# A nanobody against Pseudomonas NinG, mutation by mutation

The target was the recombination protein NinG from Pseudomonas. The site was a mostly helical surface where charged and hydrophobic side chains lay close together.

Target sequence: MKRTPLQRKTPLTSGGPRRKRCPECRVMFTPARGSQVVCGEIECAIAYGRSEKGQASAKRALADVGRRDIKVRKEKLKSRADHMKDTQQAFNTWVRARDAELPCVSCSRHHQGKYDAGHYRTVGSNPALRFEPLNCHRQCSPCNTRLSGNIVNYRIELVKRIGAEAVEWLEGPHEAKKYTVDELKTMTAEYRAKTKELKKGEAA

Starting nanobody (VHH) sequence: EVQLVESGGGLVQAGGSLRLSCAASGSTFGIIMEGWYRQAPGKQRVVVASITRGGYPEYSNSVKGRFTISRDNAKNTVYLQMNSLKPEDTAVYYCWLYHVFLGSYWGQGTQVTVSS

This is the structural model for those sequences.
């Protein structure tokens, strides 16, 4: 006849971890950690580590670590692209707030419809000008999405606003610019803060 | 940071003239447009006149031919010469500066009252 393990008569603490039965010695114990499967006895830990269940559990834990490592690497790569998107959104929002008192840069009309942050020199051809405040102005969506962003009228108005020398500088060559994640984070925070400050000033 | 000092408001008879001034100080590099807005009692603030760094003025239709905007680069000061004043020109006039890197700056407002 197999011996029945002794049962301890110890009160359980309310709200604490539930007691578990050790799969090796069958004694009830209170886990020190949620992941603890065996009691604290060294012989039980050794026996569990050699068991089929213990080995399967170790294989699953190693696979989980591997998946976690891959996820971290993907998040770092995605993080730079996501930070670029965040910075572009923050910059574009700031441009629209900065220019809220001005009509569309290219058609000179005040519209009730959607406004964009229209780039004079396109980002595709001129990536160094992506976040250049002189290159981006509030523009109604029809002008921005129409052929060439209404670029002839854009230039005429831009010369009036910023001067011919600044426009010629925009039209010149610009070396490629790569932004680090830290630069993008800094820029995002800066443009969000600038937008917040502009909205406070509008109350006057 | 940019600071503004407005002056020149007051009470004037219809048909009279006033000249407003707005002096800028501080980080004035990057100011590319300057101008005046006004707010009549019970109305929204609206543009009156603006001038670009290149010296190109624009006027609202209600003031064309009567008001002239100008600037003195040496003093960093913009002026609004208001002639042939009408009672409907009565408002608080706000100096406005547009900084391409920092955004808009507003003056404290100057009362202009035109009696009939």
């Amino acid at each position: 006849m197999k011996r029945t393990p002794l049962q301890r008569k110890t009160p359980l603490t309310s709200g604490g971890p539930r007691r578990k039965r050790c799969p090796e010695c069958r004694v009830m114990f209170t886990p020190a950690r949620g992941s603890q499967v065996v009691c604290g006895e060294i012989e039980c830990a050794i026996a569990y580590g050699r068991s089929e269940k213990g080995q399967a559990s170790a294989k699953r834990a190693l696979a989980d670590v591997g998946r976690r490592d891959i996820k971290v690497r993907k998040e770092k790569l995605k993080s730079r692209a996501d930070h670029m998107k965040d910075t572009q959104q923050a910059f574009n929002t700031w441009v629209r707030a900065r220019d809220a008192e001005l009509p569309c840069v290219s058609c000179s009309r005040h519209h009730q419809g959607k406004y964009d942050a229209g780039h004079y020199r396109t980002v595709g051809s001129n990536p160094a000008l992506r976040f250049e405040p002189l290159n981006c102005h509030r523009q109604c969506s029809p002008c921005n999405t129409r052929l060439s962003g209404n670029i002839v009228n854009y230039r005429i108005e831009l010369v009036k606003r910023i001067g011919a020398e600044a426009v010629e500088w925009l039209e010149g060559p610009h070396e490629a610019k790569k932004y680090t994640v830290d630069e993008l984070k800094t820029m995002t925070a800066e443009y969000r803060a600038k937008t917040k400050e502009l909205k406070k000033g509008e109350a006057a | 940071e940019v600071q503004l000092v407005e002056s020149g408001g007051g009470l004037v008879q219809a048909g009279g003239s006033l000249r407003l001034s707005c002096a800028a100080s501080g980080s004035t590099f990057g100011i590319i447009m300057e101008g005046w807005y006004r707010q009549a009692p019970g109305k929204q603030r609206v543009v009156v006149a603006s001038i670009t760094r290149g010296g190109y003025p624009e006027y609202s239709n209600s003031v064309k031919g009567r008001f002239t905007i100008s600037r003195d680069n040496a003093k960093n000061t913009v002026y609004l010469q208001m002639n042939s004043l009408k009672p409907e020109d009565t408002a608080v006039y706000y100096c406005w500066l547009y900084h391409v890197f920092l955004g808009s700056y507003w003056g404290q407002g100057t009362q202009v009252t035109v009696s009939s």

Residues are numbered sequentially along each chain, without an antibody numbering scheme. All structures and binding effects described here were predicted, and none was an experimental finding.

On the target, the site included the helical residues Arg98 and Asp99, the adjoining loop residues Glu101 and Leu102, a hydrophobic patch at Pro133 and Leu134, and a helix bearing Lys160 and Arg161. In the starting model, the nanobody's third binding loop, CDR3, lay against the Arg98 region and the hydrophobic patch, while CDR1 and CDR2 met the Lys160 helix. Each mutant was made from, and compared with, the best design up to that point, called the working design.

## CDR3 around target Arg98

With p.Gly103Gln, the binder was predicted to underperform the working design. Binder Gly103, in CDR3, had only grazed target Arg98 and Leu198, and the mutant could not be placed on the target with confidence. Glycine's small size or backbone freedom may have mattered, and it was retained.

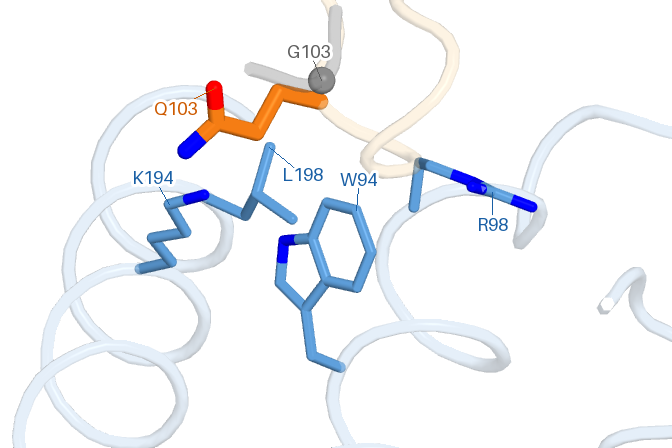
The p.Gly103Gln mutant laid onto the earlier design's pose near target Trp94, Arg98 and Leu198, with the old residue in gray, the new one in orange and target residues in blue. Each close-up shows one of several predicted models, with close polar atoms joined by dashes; the text counts only contacts that most of the models share.

The p.Tyr98Glu change seemed to hurt predicted binding. Binder Tyr98 had hydrogen-bonded to target Arg98 and Asp99 and rested against both, as well as target Leu102. Glutamate gave no reliable pose, perhaps because it removed the ring and brought a negative charge near target Asp99. Tyrosine stayed.

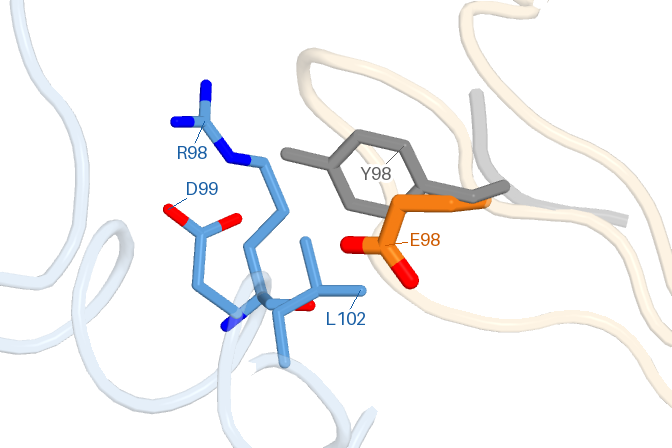
The p.Tyr98Glu mutant laid onto the earlier design's pose, with target Arg98, Asp99 and Leu102.

The p.Tyr98Arg variant probably bound less strongly, according to the model. Again the binder's placement was uncertain, so nothing could be identified as replacing the tyrosine's contacts. Arginine might have paired with target Asp99, but it would also have faced the positive target Arg98. The two charged mutants suggested that this mixed surface suited neither sign, and the working design was unchanged.

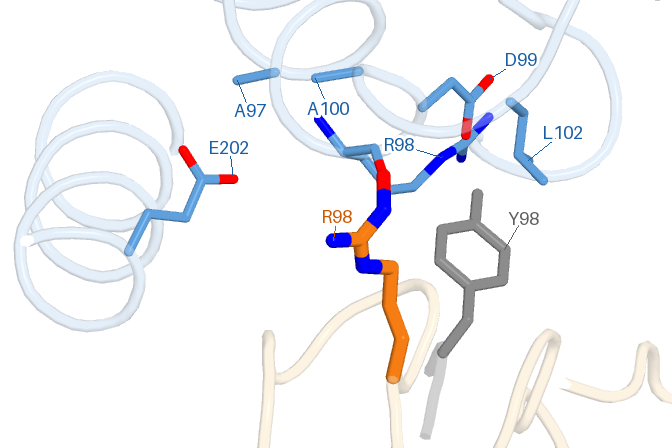
The p.Tyr98Arg mutation beside target Arg98, Asp99 and Leu102.

The takeaway for p.Val100Ile was that predicted binding improved. Binder Val100 had hydrogen-bonded through its backbone to target Arg98 and leaned against target Pro133 and Leu134. Isoleucine kept the bond and the Leu134 contact, though not the one with Pro133. Its extra carbon may have fitted the hydrophobic patch better while preserving valine's branching close to the backbone. This mutant became the working design.

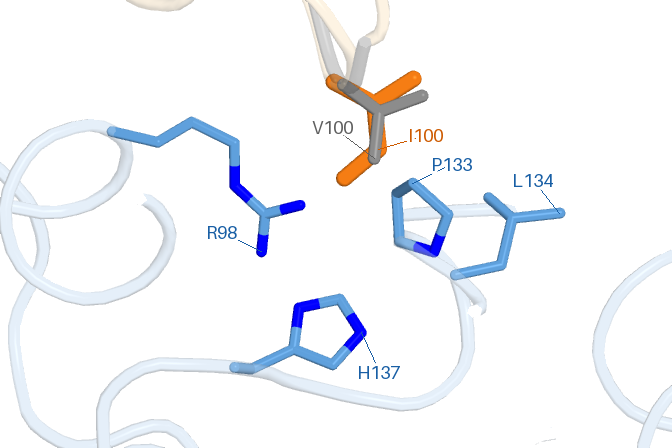
The p.Val100Ile mutation with target Arg98, Pro133, Leu134 and His137.

With p.Tyr98His, the binder outperformed the working design in the predictions. Histidine kept the hydrogen bond to target Asp99 and the packing against target Arg98 and Leu102, but lost the bond to Arg98. Elsewhere, binder Val47 gained contact with target His110, and binder Ile100 with target Ile162. A smaller, largely neutral ring may have let the surrounding interface settle closer. The mutation was carried forward.

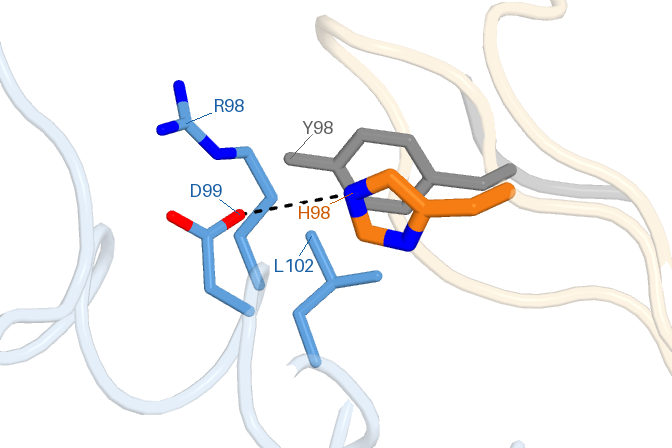
The p.Tyr98His mutation with target Arg98, Asp99 and Leu102.

## The target's Lys160 helix and hydrophobic patch

The p.Gly54Ser change seemed to do little to computed binding. Binder Gly54, in CDR2, had made no consistent contact, whereas serine hydrogen-bonded to the backbone of target Lys160. An added bond need not bring a net gain, since polar groups give up bonds to water in forming it. Glycine was kept.

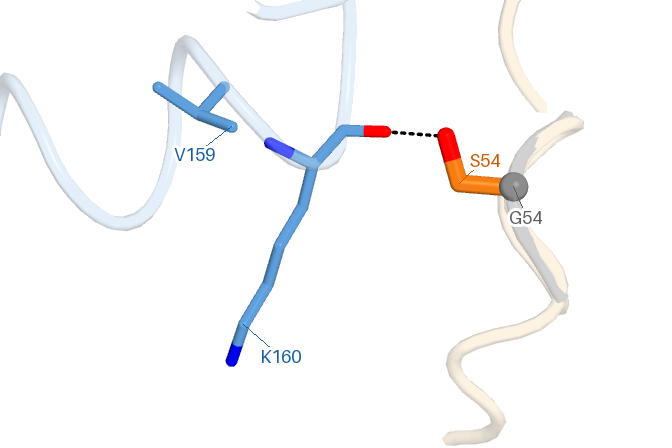
The p.Gly54Ser mutation beside target Val159 and Lys160.

The p.Phe101Tyr variant was expected to bind less strongly. Binder Phe101, in CDR3, had covered target Pro133 and Leu134, but tyrosine reached only Pro133. Although binder Ile100 gained packing with target Arg98 and Pro133, binder Tyr37 lost its hydrogen bond to the backbone of target Glu101. Binder Val47 and Trp96 also parted from target His110 and Glu101, respectively. The added hydroxyl may have suited the nonpolar patch poorly and shifted the whole nanobody, and the mutant was set aside.

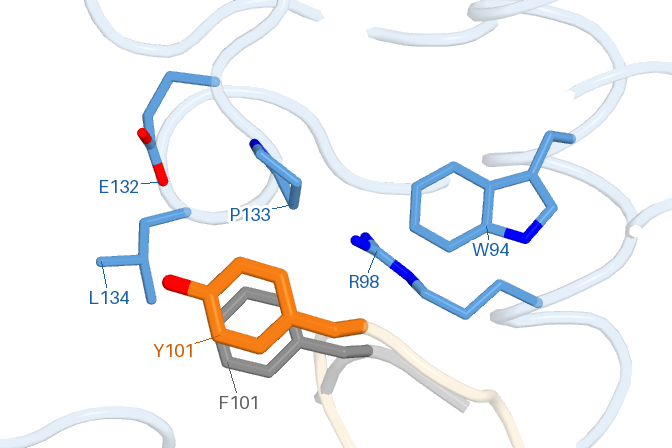
The p.Phe101Tyr mutation with target Trp94, Arg98, Pro133 and Leu134.

For p.Thr52Val, the takeaway was that modelled binding deteriorated sharply. Both side chains sat against target Lys160 from CDR2, so those contacts did not explain the loss. Valine has nearly the shape of threonine, with a methyl replacing the hydroxyl, which pointed to a polar role. Binder Thr52 had indeed hydrogen-bonded to the backbone of target Lys160 in the starting model, though not in the working design. Threonine remained.

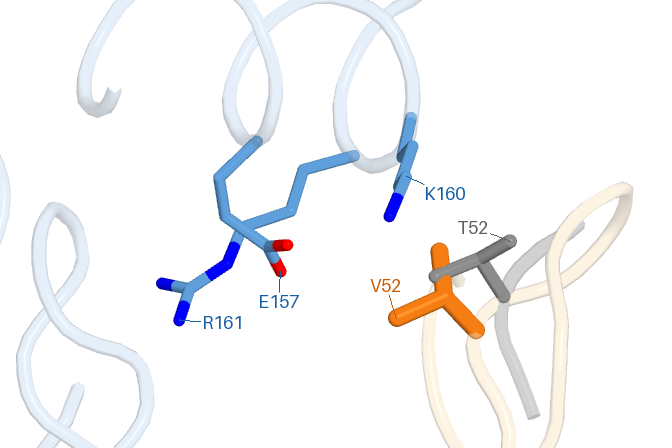
The p.Thr52Val mutation beside target Glu157, Lys160 and Arg161.

With p.Ile100Leu, the binder was predicted to underperform the working design by a wide margin. Leucine preserved the backbone hydrogen bond to target Arg98 and the packing with target Leu134 and Ile162, leaving no lost contact to blame. Valine and isoleucine both branch at the beta carbon, whereas leucine branches one carbon farther out, so shape or backbone preference may have been decisive. Isoleucine stayed.

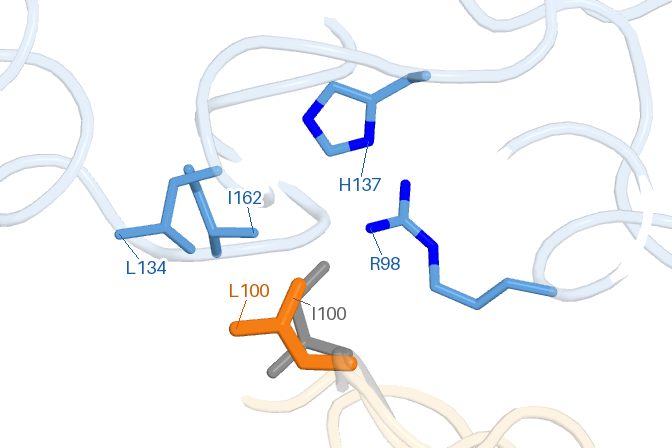
The p.Ile100Leu mutation with target Arg98, Leu134, His137 and Ile162.

## The target segment from Arg98 to Leu102

The p.His98Asn change seemed to help predicted binding. Histidine had hydrogen-bonded to target Asp99 and lain against target Arg98 and Leu102. Asparagine kept the Leu102 contact and bonded instead to the backbone of Arg98. Binder Ile100 lost its packing with target Leu134 and Ile162, but binder Thr52 met target Arg161, and binder Gly54 formed a backbone-to-backbone hydrogen bond with target Lys160. The compact, neutral amide may have allowed CDR2 to seat better. This mutant became the working design.

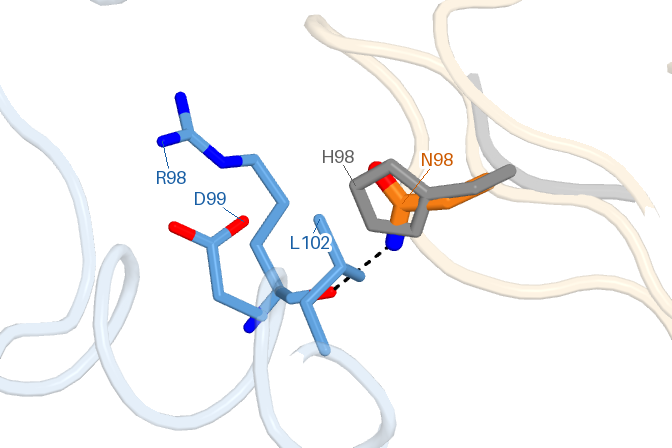
The p.His98Asn mutation with target Arg98, Asp99 and Leu102.

The p.Ser104Thr variant probably bound far less strongly, judging by the prediction. Binder Ser104, in CDR3, had hydrogen-bonded to target Glu101, whereas the mutant yielded no trustworthy arrangement of the complex. Threonine retains a hydroxyl, so its extra methyl may have crowded the site or turned that hydroxyl away. Serine was kept.

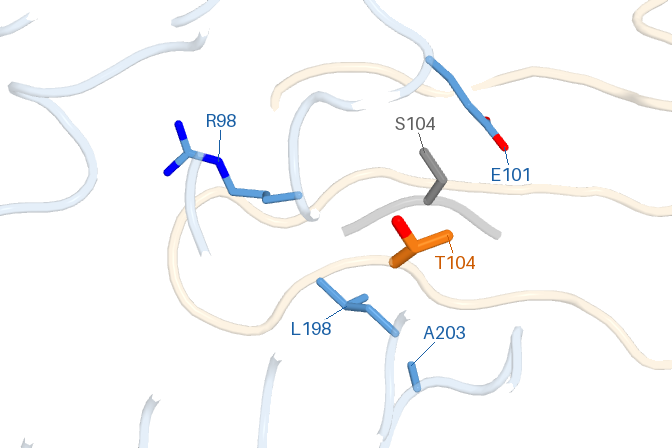
The p.Ser104Thr mutation with target Arg98, Glu101 and Leu198.

The takeaway for p.Ser104Asn was that computed binding deteriorated greatly. The serine's bond to target Glu101 disappeared, and asparagine only brushed target Arg98, Ala100 and Glu101. New packing between binder Ile100 and target Arg98 did not compensate. Both replacements were polar and larger than serine, suggesting that the position needed a small, precisely placed hydrogen-bond donor. The working design stood.

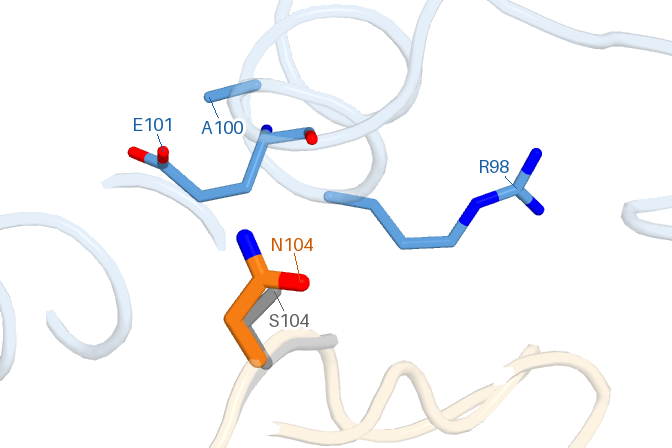
The p.Ser104Asn mutation beside target Arg98, Ala100 and Glu101.

## The CDR2 tip and the CDR3 edge

With p.Arg53Ser/p.Leu102Lys, the binder was predicted to outperform the working design. Binder Arg53 had only skimmed target Lys160 and Arg161, whereas serine hydrogen-bonded to the backbone of Arg161. At binder position 102, leucine and lysine alike made marginal contact with target Leu198, and binder Ile100 regained target Leu134. The new bond and the removal of a positive charge beside a basic surface offered a plausible explanation, but neither mutation was tested alone, so neither could take the credit. Both were carried forward.

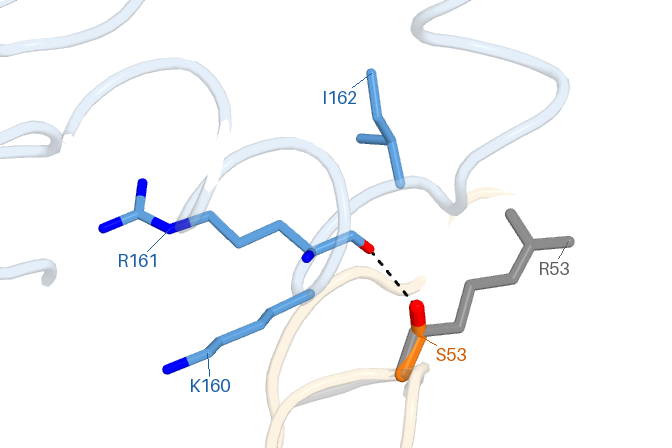
The p.Arg53Ser mutation with target Lys160, Arg161 and Ile162.

The p.Gly54Leu change seemed to hurt binding in the model. Leucine kept glycine's backbone hydrogen bond with target Lys160 and added packing against target Lys160 and Gly163, so the contacts did not account for the decline. A wholly nonpolar side chain may have been ill suited to this polar neighborhood. Glycine remained.

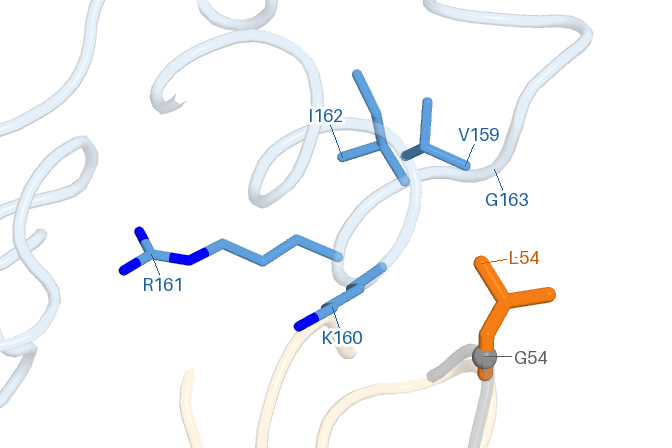
The p.Gly54Leu mutation with target Lys160, Arg161, Ile162 and Gly163.

The p.Gly54Arg variant was expected to bind about as strongly as the working design. Arginine kept the same backbone bond, lay against target Lys160 and Gly163, and hydrogen-bonded to the backbone of target Ile162. Together with serine and leucine, it suggested that this position tolerated polar side chains, even long ones, without rewarding them. The mutation was not adopted.

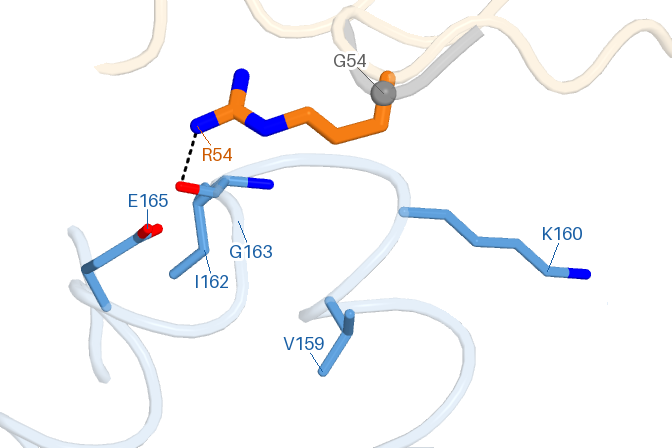
The p.Gly54Arg mutation with target Lys160, Ile162, Gly163 and Glu165.

## The whole interface

The best design overall carried p.Arg53Ser/p.Tyr98Asn/p.Val100Ile/p.Leu102Lys. It was predicted to bind far better than the starting nanobody, and its interface was modelled with confidence.

Final sequence: EVQLVESGGGLVQAGGSLRLSCAASGSTFGIIMEGWYRQAPGKQRVVVASITSGGYPEYSNSVKGRFTISRDNAKNTVYLQMNSLKPEDTAVYYCWLNHIFKGSYWGQGTQVTVSS

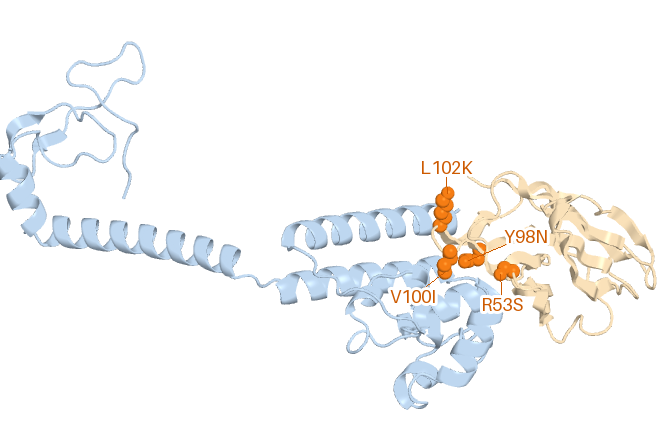
The whole final complex, with the target in pale blue, the binder in pale orange and the side chains that differ from the start as orange spheres.

In the binder's CDR3, the predictions favored a compact, neutral hydrogen-bonding residue at 98, with asparagine best among those tried. They also favored beta-branched isoleucine at 100 and phenylalanine at 101 against the target's hydrophobic patch, glycine at 103, and serine at 104 facing target Glu101.

In CDR2, they favored Thr52, Ser53 and Gly54, small residues that hydrogen-bonded to the target backbone at Lys160 and Arg161, although Ser53 was assessed only alongside binder Lys102. Binder Ile32, Met33, Tyr37, Val47, Tyr56, Trp96 and Trp106 completed the interface but were never varied.

The predictions disfavored a charge of either sign at binder position 98, leucine at 54 or 100, tyrosine at 101, larger residues at 103 or 104, and loss of the hydroxyl at 52. Even chemically conservative swaps could be costly, so the modelled target appeared to want exact shape and well-placed polar groups more than additional contacts.